# Mutations in a minibinder against a Pseudomonas DUF3077 domain-containing protein

Target sequence: MSFDDSEPVDNANHVAVLQVELATTLLRREWKKVLQAIERAPNQKMLVHTASVAHGFALGLLAGEIITTRGYQAMTALISKAELMMHAELSSKSK

Starting binder: DLFEEFLEEIEDEDVKKKAFSYYHNGDVFGRLKGLLLLIRLGTPKAAKNIRKLIKKFLEIIKEFPDNYKEAYEEMEELIEEVIEKAAKKE

This is the structural model for those sequences.
């Protein structure tokens, strides 16, 4: 294994970090929306696009000092997991 | 390049490495849209840094082909929101 494999337990830790760092209901709701858009991507092009939107959202929160580096790592881990799962799901579909 | 200078200021090496990776991979229009969504959240203490990033991404995407015209139009509307909010007192 050339990289740390993020198991479902690690996702629970990342979610907990974000519940603390995303201080407002509005921030938490908007974060859920950008993450859900990845899970609803209809094709690979939209998957790349929606993941990029989520990364931009996370980077902006970091740049604005709204989240810490730990919060940014939690977001990018969840984004990457969602993207990987959807990539596999979309690849398993026939045309 | 002011955007890369921002990324270089990140002290956590793992975060810096991931941020550079995400910056160089993926869809630049998507990343810009994600930044613009933050303006709706009304985060005034962070707005200056976010506006700097938006401006930098706008410079990058000026040279994209016409086939991205629809994405440009969507982003222009969000940018107009930012300008209107910045024009208000405080």
């Amino acid at each position: 294994m050339s990289f740390d494999d993020s198991e479902p337990v690690d996702n629970a830790n990342h979610v907990a970090v974000l519940q603390v760092e995303l201080a407002t209901t509005l921030l938490r709701r908007e974060w859920k929306k950008v993450l859900q858009a990845i899970e609803r991507a209809p094709n690979q092009k939209m998957l790349v696009h929606t993941a990029s939107v989520a990364h931009g959202f996370a980077l902006g929160l970091l740049a604005g000092e709204i989240i810490t580096t730990r919060g940014y790592q939690a977001m990018t881990a969840l984004i990457s997991k969602a993207e990987l799962m959807m990539h596999a799901e979309l690849s398993s579909k026939s045309k | 390049d002011l955007f890369e200078e921002f990324l270089e200021e990140i002290e956590d090496e793992d975060v810096k490495k991931k941020a550079f990776s995400y910056y160089h991979n993926g869809d630049v229009f998507g990343r810009l849209k994600g930044l613009l969504l933050l303006i709706r959240l009304g985060t005034p203490k962070a707005a200056k840094n976010i506006r700097k990033l938006i401006k930098k991404f706008l410079e990058i995407i000026k040279e994209f082909p016409d086939n991205y015209k629809e994405a440009y139009e969507e982003m222009e509307e969000l940018i107009e929101e930012v300008i209107e909010k910045a024009a208000k007192k405080e």

All structures and effects on binding described here were computed by a predictive model, not measured.

## L38Y

The starting design served as the first reference, the best design so far. Its L38, in helix 3, lay against target F57, G60 and L61 and was changed to tyrosine. The mutation was predicted to be harmful, and the mutant could not be placed reliably on the target. The larger, more polar ring probably fitted this hydrophobic site poorly.

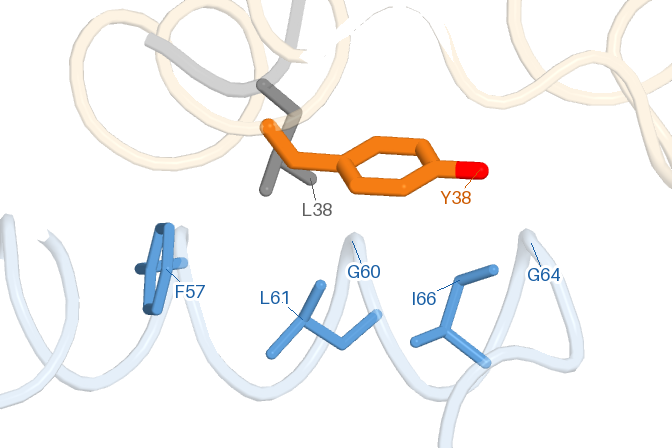
L38Y beside target F57, G60 and L61, with the old side chain in gray, the new one in orange and target residues in blue. Dashes in these pictures mark polar contacts in a single prediction; the text counts only contacts that most of the models share.

## F6M and L53F

Binder F6 in helix 1 and L53 in helix 4 both contacted target A63. Exchanging them for methionine and phenylalanine gave a predicted loss, with no dependable binding geometry. Packing around the small alanine may have been disturbed, although neither mutation could be blamed individually.

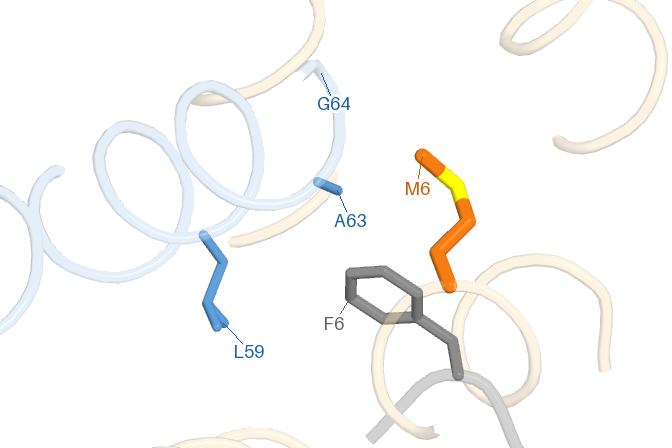
F6M near target L59, A63 and G64.

## L53G

Here binder L53, which rested on target A63, was changed alone to glycine. This was predicted to be harmful and left the binder's placement uncertain. Glycine removes the hydrophobic side chain and tends to destabilize helices, and either effect could account for the result.

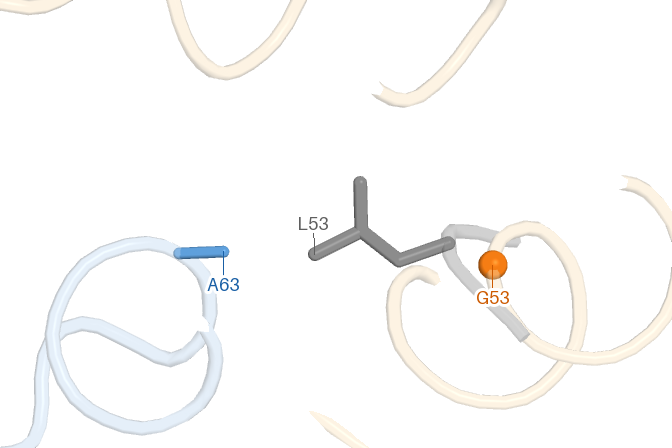
L53G near target A63.

## G34K and L35D

In binder helix 3, G34 grazed target V53, G56 and F57, while L35 covered target G56. Introducing lysine and aspartate together brought a predicted loss, and no reliable complex emerged. Both put charge against a largely nonpolar surface, where shedding water would probably be costly.

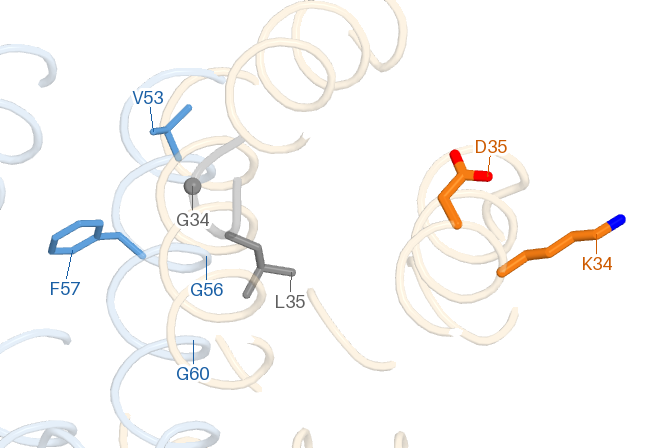
G34K and L35D near target V53, G56, F57 and G60, with the mutant laid onto the earlier design's pose.

## L35D

Binder L35, over target G56, was next changed to aspartate alone. This too was predicted to be harmful, again without a trustworthy pose. L35D was thus sufficient for a loss, plausibly because a carboxylate cannot replace leucine's nonpolar cover of the target helix. The effect of G34K remained unknown.

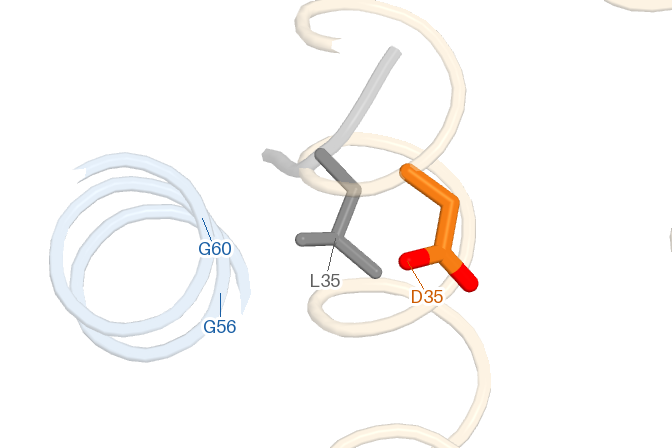
L35D near target G56 and G60.

## G30Y

Binder G30, in helix 3, made only marginal contact with target H49, S52 and V53. Tyrosine at this position produced a predicted loss and no well-defined complex. The helices may approach too closely here to admit a ring.

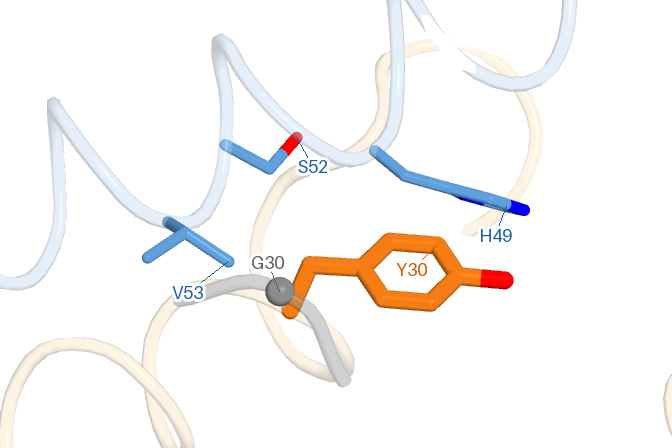
G30Y beside target H49, S52 and V53.

## Y22M and R31E

Binder Y22, in helix 2, touched target H55 and T76 and hydrogen-bonded to S80, while binder R31, in helix 3, touched target S52. Changing them to methionine and glutamate was predicted to be harmless, though no improvement, and the reference was retained. M22 kept only the H55 contact, E31 still met S52, and binder L53 gained target L59. The tyrosine's hydrogen bond appeared dispensable, unless other changes compensated.

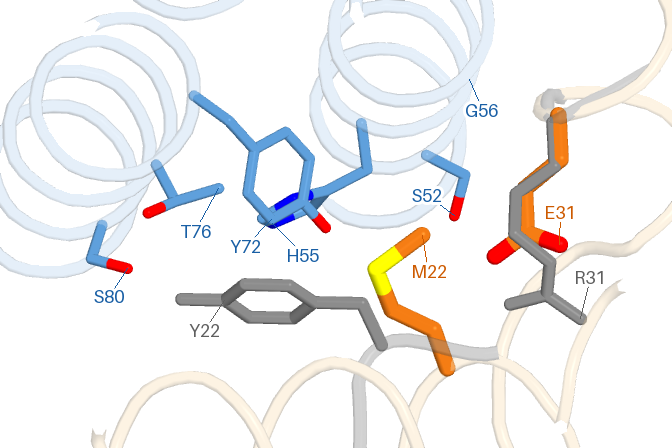
Y22M and R31E near target S52, H55, T76 and S80.

## K18E and L37E

Binder K18, in helix 2, brushed target T76, and binder L37, in helix 3, brushed target V34, V53 and F57. Converting both to glutamate was predicted to be harmful, with no credible pose. A charge beside L37's hydrophobic neighbours was a plausible cause, but the two mutations were not separated.

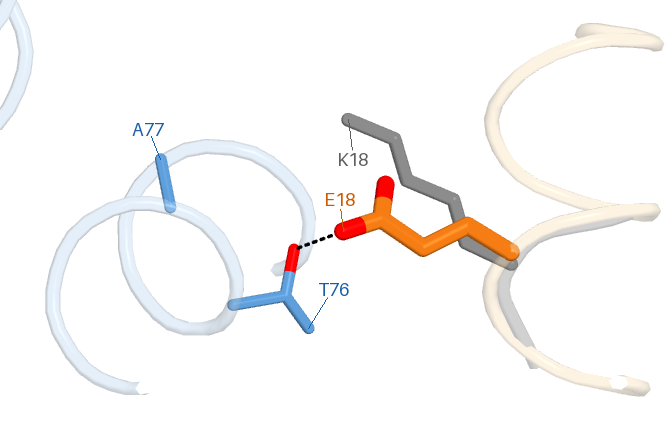
K18E near target T76 and A77.

## N49R

Binder N49, in helix 4, hydrogen-bonded to the backbone of target A63. Arginine here gave a large predicted gain, and the mutant became the reference. R49 lay along target A63, G64 and E65 and formed a salt bridge with E65. The pose shifted: binder L53 and I79 reached target L59 and binder R31 reached target G56, while binder D27 lost its hydrogen bond to target H49. Arginine's reach and positive charge probably secured the acidic loop residue and favored the new packing.

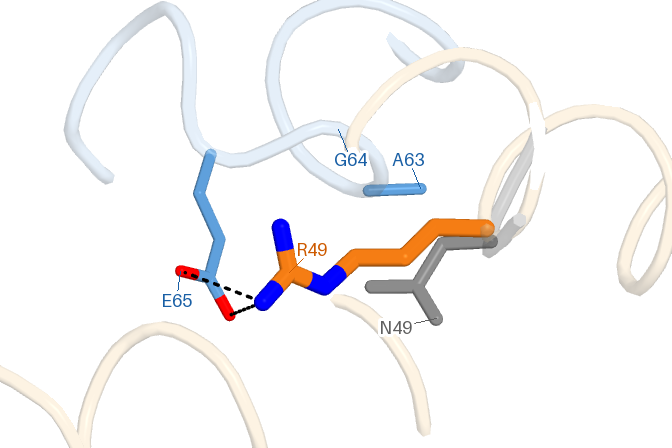
N49R beside target A63, G64 and E65.

## R31E on the N49R background

Binder R31, now against target G56, was changed to glutamate. A large predicted loss followed. E31 hydrogen-bonded to target H55 and the G56 backbone, but the pose moved. Although binder helix 1 gained contacts with target L59 and A63, R49 lost target G64 and its salt bridge to E65. The new hydrogen bonds apparently did not make up for that rearrangement.

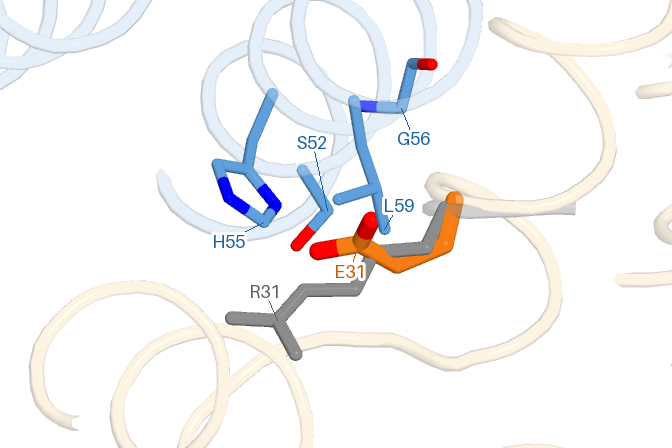
R31E near target S52, H55, G56 and L59.

## L38V

Binder L38, still against target F57, G60 and L61, was shortened to valine. This was predicted to be helpful and was carried into the reference. V38 kept the same partners, while binder L35, L41 and I50 gained target L59, L27 and G64, respectively. Together with the result for tyrosine, this suggested a tight site where a smaller hydrophobic residue let the surrounding surfaces close up.

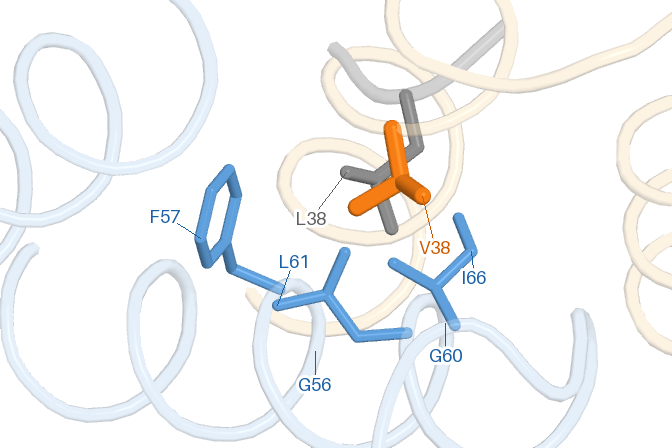
L38V beside target F57, G60 and L61.

## R31E on the N49R/L38V background

In the new reference, binder R31 touched target S52 and G56. Its replacement by glutamate was predicted to be very harmful. E31 retained only S52, and the pose shifted. Binder V15, Y22 and D27 gained contacts, but R49 left target G64, and binder I79 and V82 left target L59. The binder seemed to trade its helix 5 packing for less useful contacts.

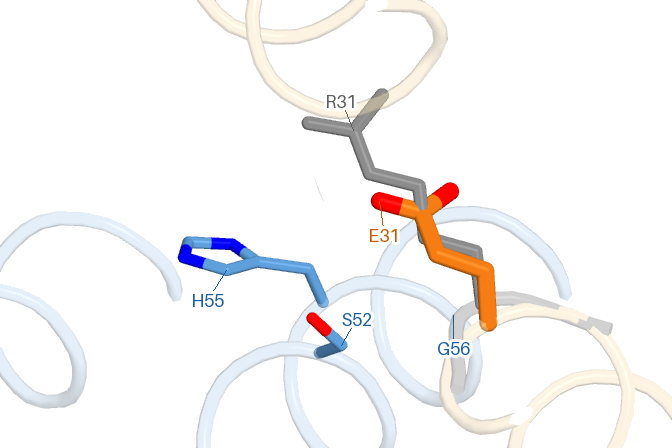
R31E near target S52, H55 and G56.

## F20Y and R31E

Binder F20, in helix 2, had no consistent target contact and was changed to tyrosine, while R31, on target S52 and G56, became glutamate. The predicted loss was large. Y20 found no steady partner, E31 only skimmed the target, and binder L41 and R49 lost target L27 and A63, respectively. R31E alone had sufficed for such a loss. Its earlier tolerance alongside Y22M suggested that arginine mattered chiefly in the pose adopted after N49R.

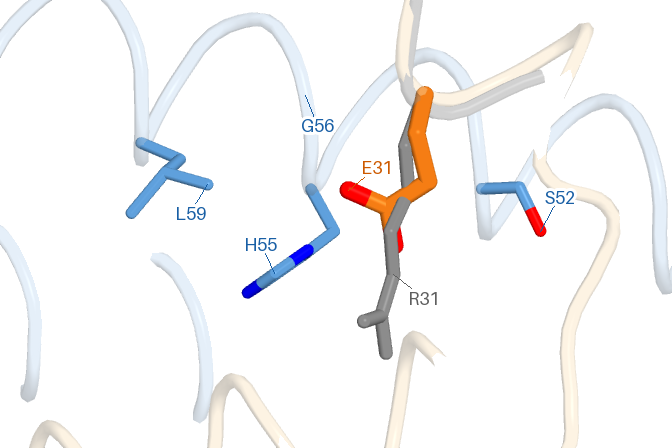
R31E near target S52, H55, G56 and L59.

## D12N and K18H

Neither binder D12, in a loop, nor K18, in helix 2, touched the target consistently in this reference. Changing them to asparagine and histidine gave a predicted gain, and both entered the reference. Neither new residue made steady contact. Elsewhere, binder D27 regained its hydrogen bond to target H49 and binder K89 reached target E65, while R31 lost target G56. The effect was presumably indirect and could not be assigned to either mutation.

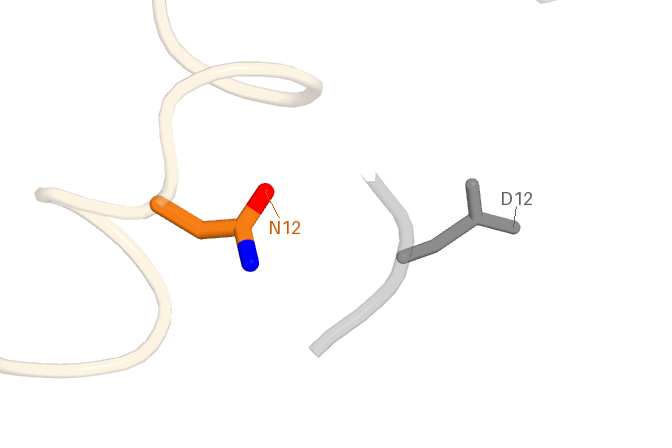
D12N, with the old binder laid onto the new pose and no target residue close enough to be drawn.

## E90T

The binder's terminal E90 touched target T68 and T69 and hydrogen-bonded to both the side chain and backbone of T69. Threonine was predicted to be harmful and was not kept. T90 made no lasting contact, probably because it was too short and lacked the carboxylate that accepted those bonds.

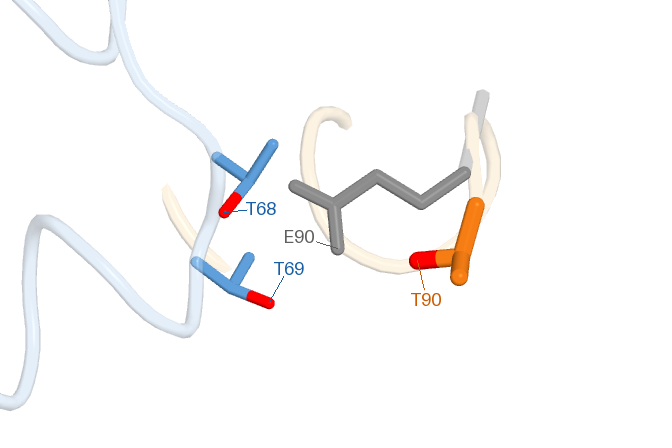
E90T near target T68 and T69.

## L37I

Binder L37, now resting on target F57, was exchanged for isoleucine. The mutation was predicted to be harmless but offered no gain, so the reference stood. I37 preserved the contact, although binder L41 lost target L27. Similar size and hydrophobicity probably explained the tolerance.

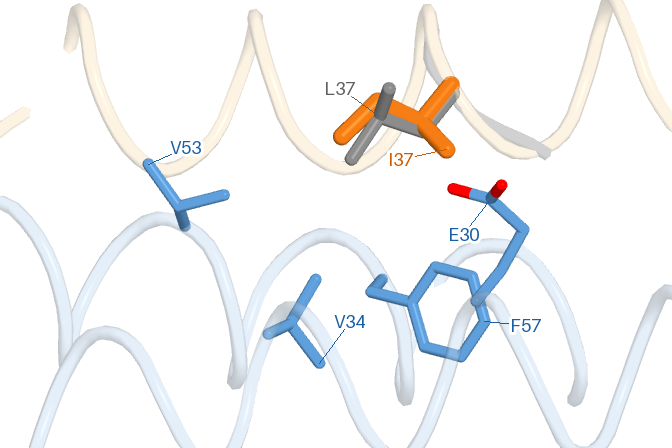
L37I near target V34, V53 and F57.

## F57V

The binder's own F57, in helix 4, contacted target L59 and was reduced to valine. The predicted effect was neutral, and the reference was unchanged. V57 no longer held the contact, which suggested that it was dispensable, perhaps because other binder residues also covered L59.

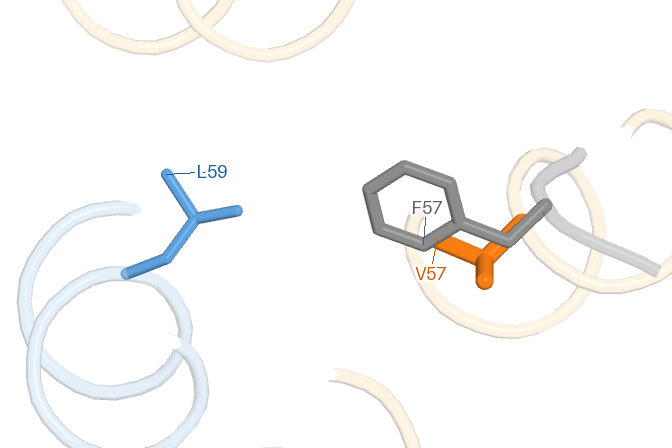
Binder F57V near target L59.

## F57Y

The same binder F57, against target L59, was then changed to tyrosine. This caused a large predicted loss. Y57 also lacked steady target contact, but since valine had lost that contact without penalty, the contacts did not explain the outcome. The added hydroxyl may have been poorly accommodated in nonpolar surroundings.

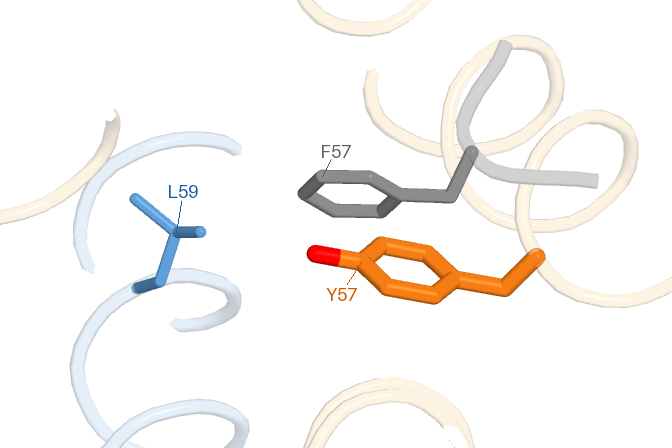
Binder F57Y near target L59.

## The final design and the target's preferences

The best design combined D12N, K18H, L38V and N49R. It showed a large predicted gain over the start, and its interface was modelled with confidence.

Final binder: DLFEEFLEEIENEDVKKHAFSYYHNGDVFGRLKGLLLVIRLGTPKAAKRIRKLIKKFLEIIKEFPDNYKEAYEEMEELIEEVIEKAAKKE

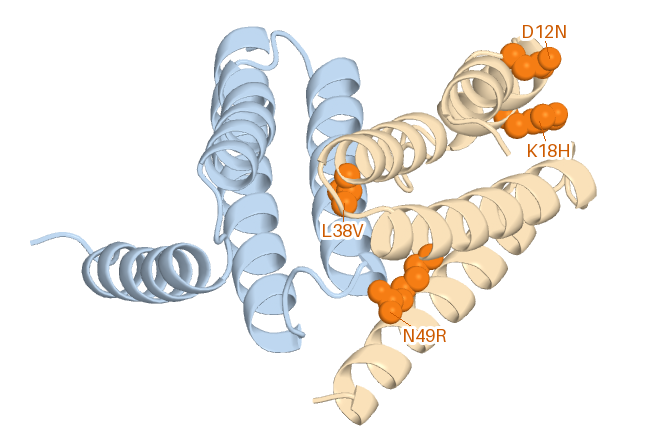
The final complex, with the target in pale blue, the binder in pale orange and side chains differing from the start as orange spheres.

The predictions favored close nonpolar packing along the target surface from V53 to G64. Binder position 38 did best with a compact valine against target F57, G60 and L61. Leucine suited positions 35 and 53, and either leucine or isoleucine suited 37. Binder I79, V82, I83 and A86 extended this surface over target L59 and L62, and binder L41 covered target L26 and L27, although these positions were not varied.

Around that core, the predictions favored long, charged side chains: arginine at binder position 49 to pair with target E65, glutamate at 90 to hydrogen-bond with target T69, and retention of arginine at 31, beside target S52. Asparagine at 12 and histidine at 18 were favored only as a pair, for unclear reasons.

The binder changes disfavored by the predictions were tyrosine at 30, 38 or 57, aspartate at 35, glycine at 53, threonine at 90 and, once R49 was present, glutamate at 31.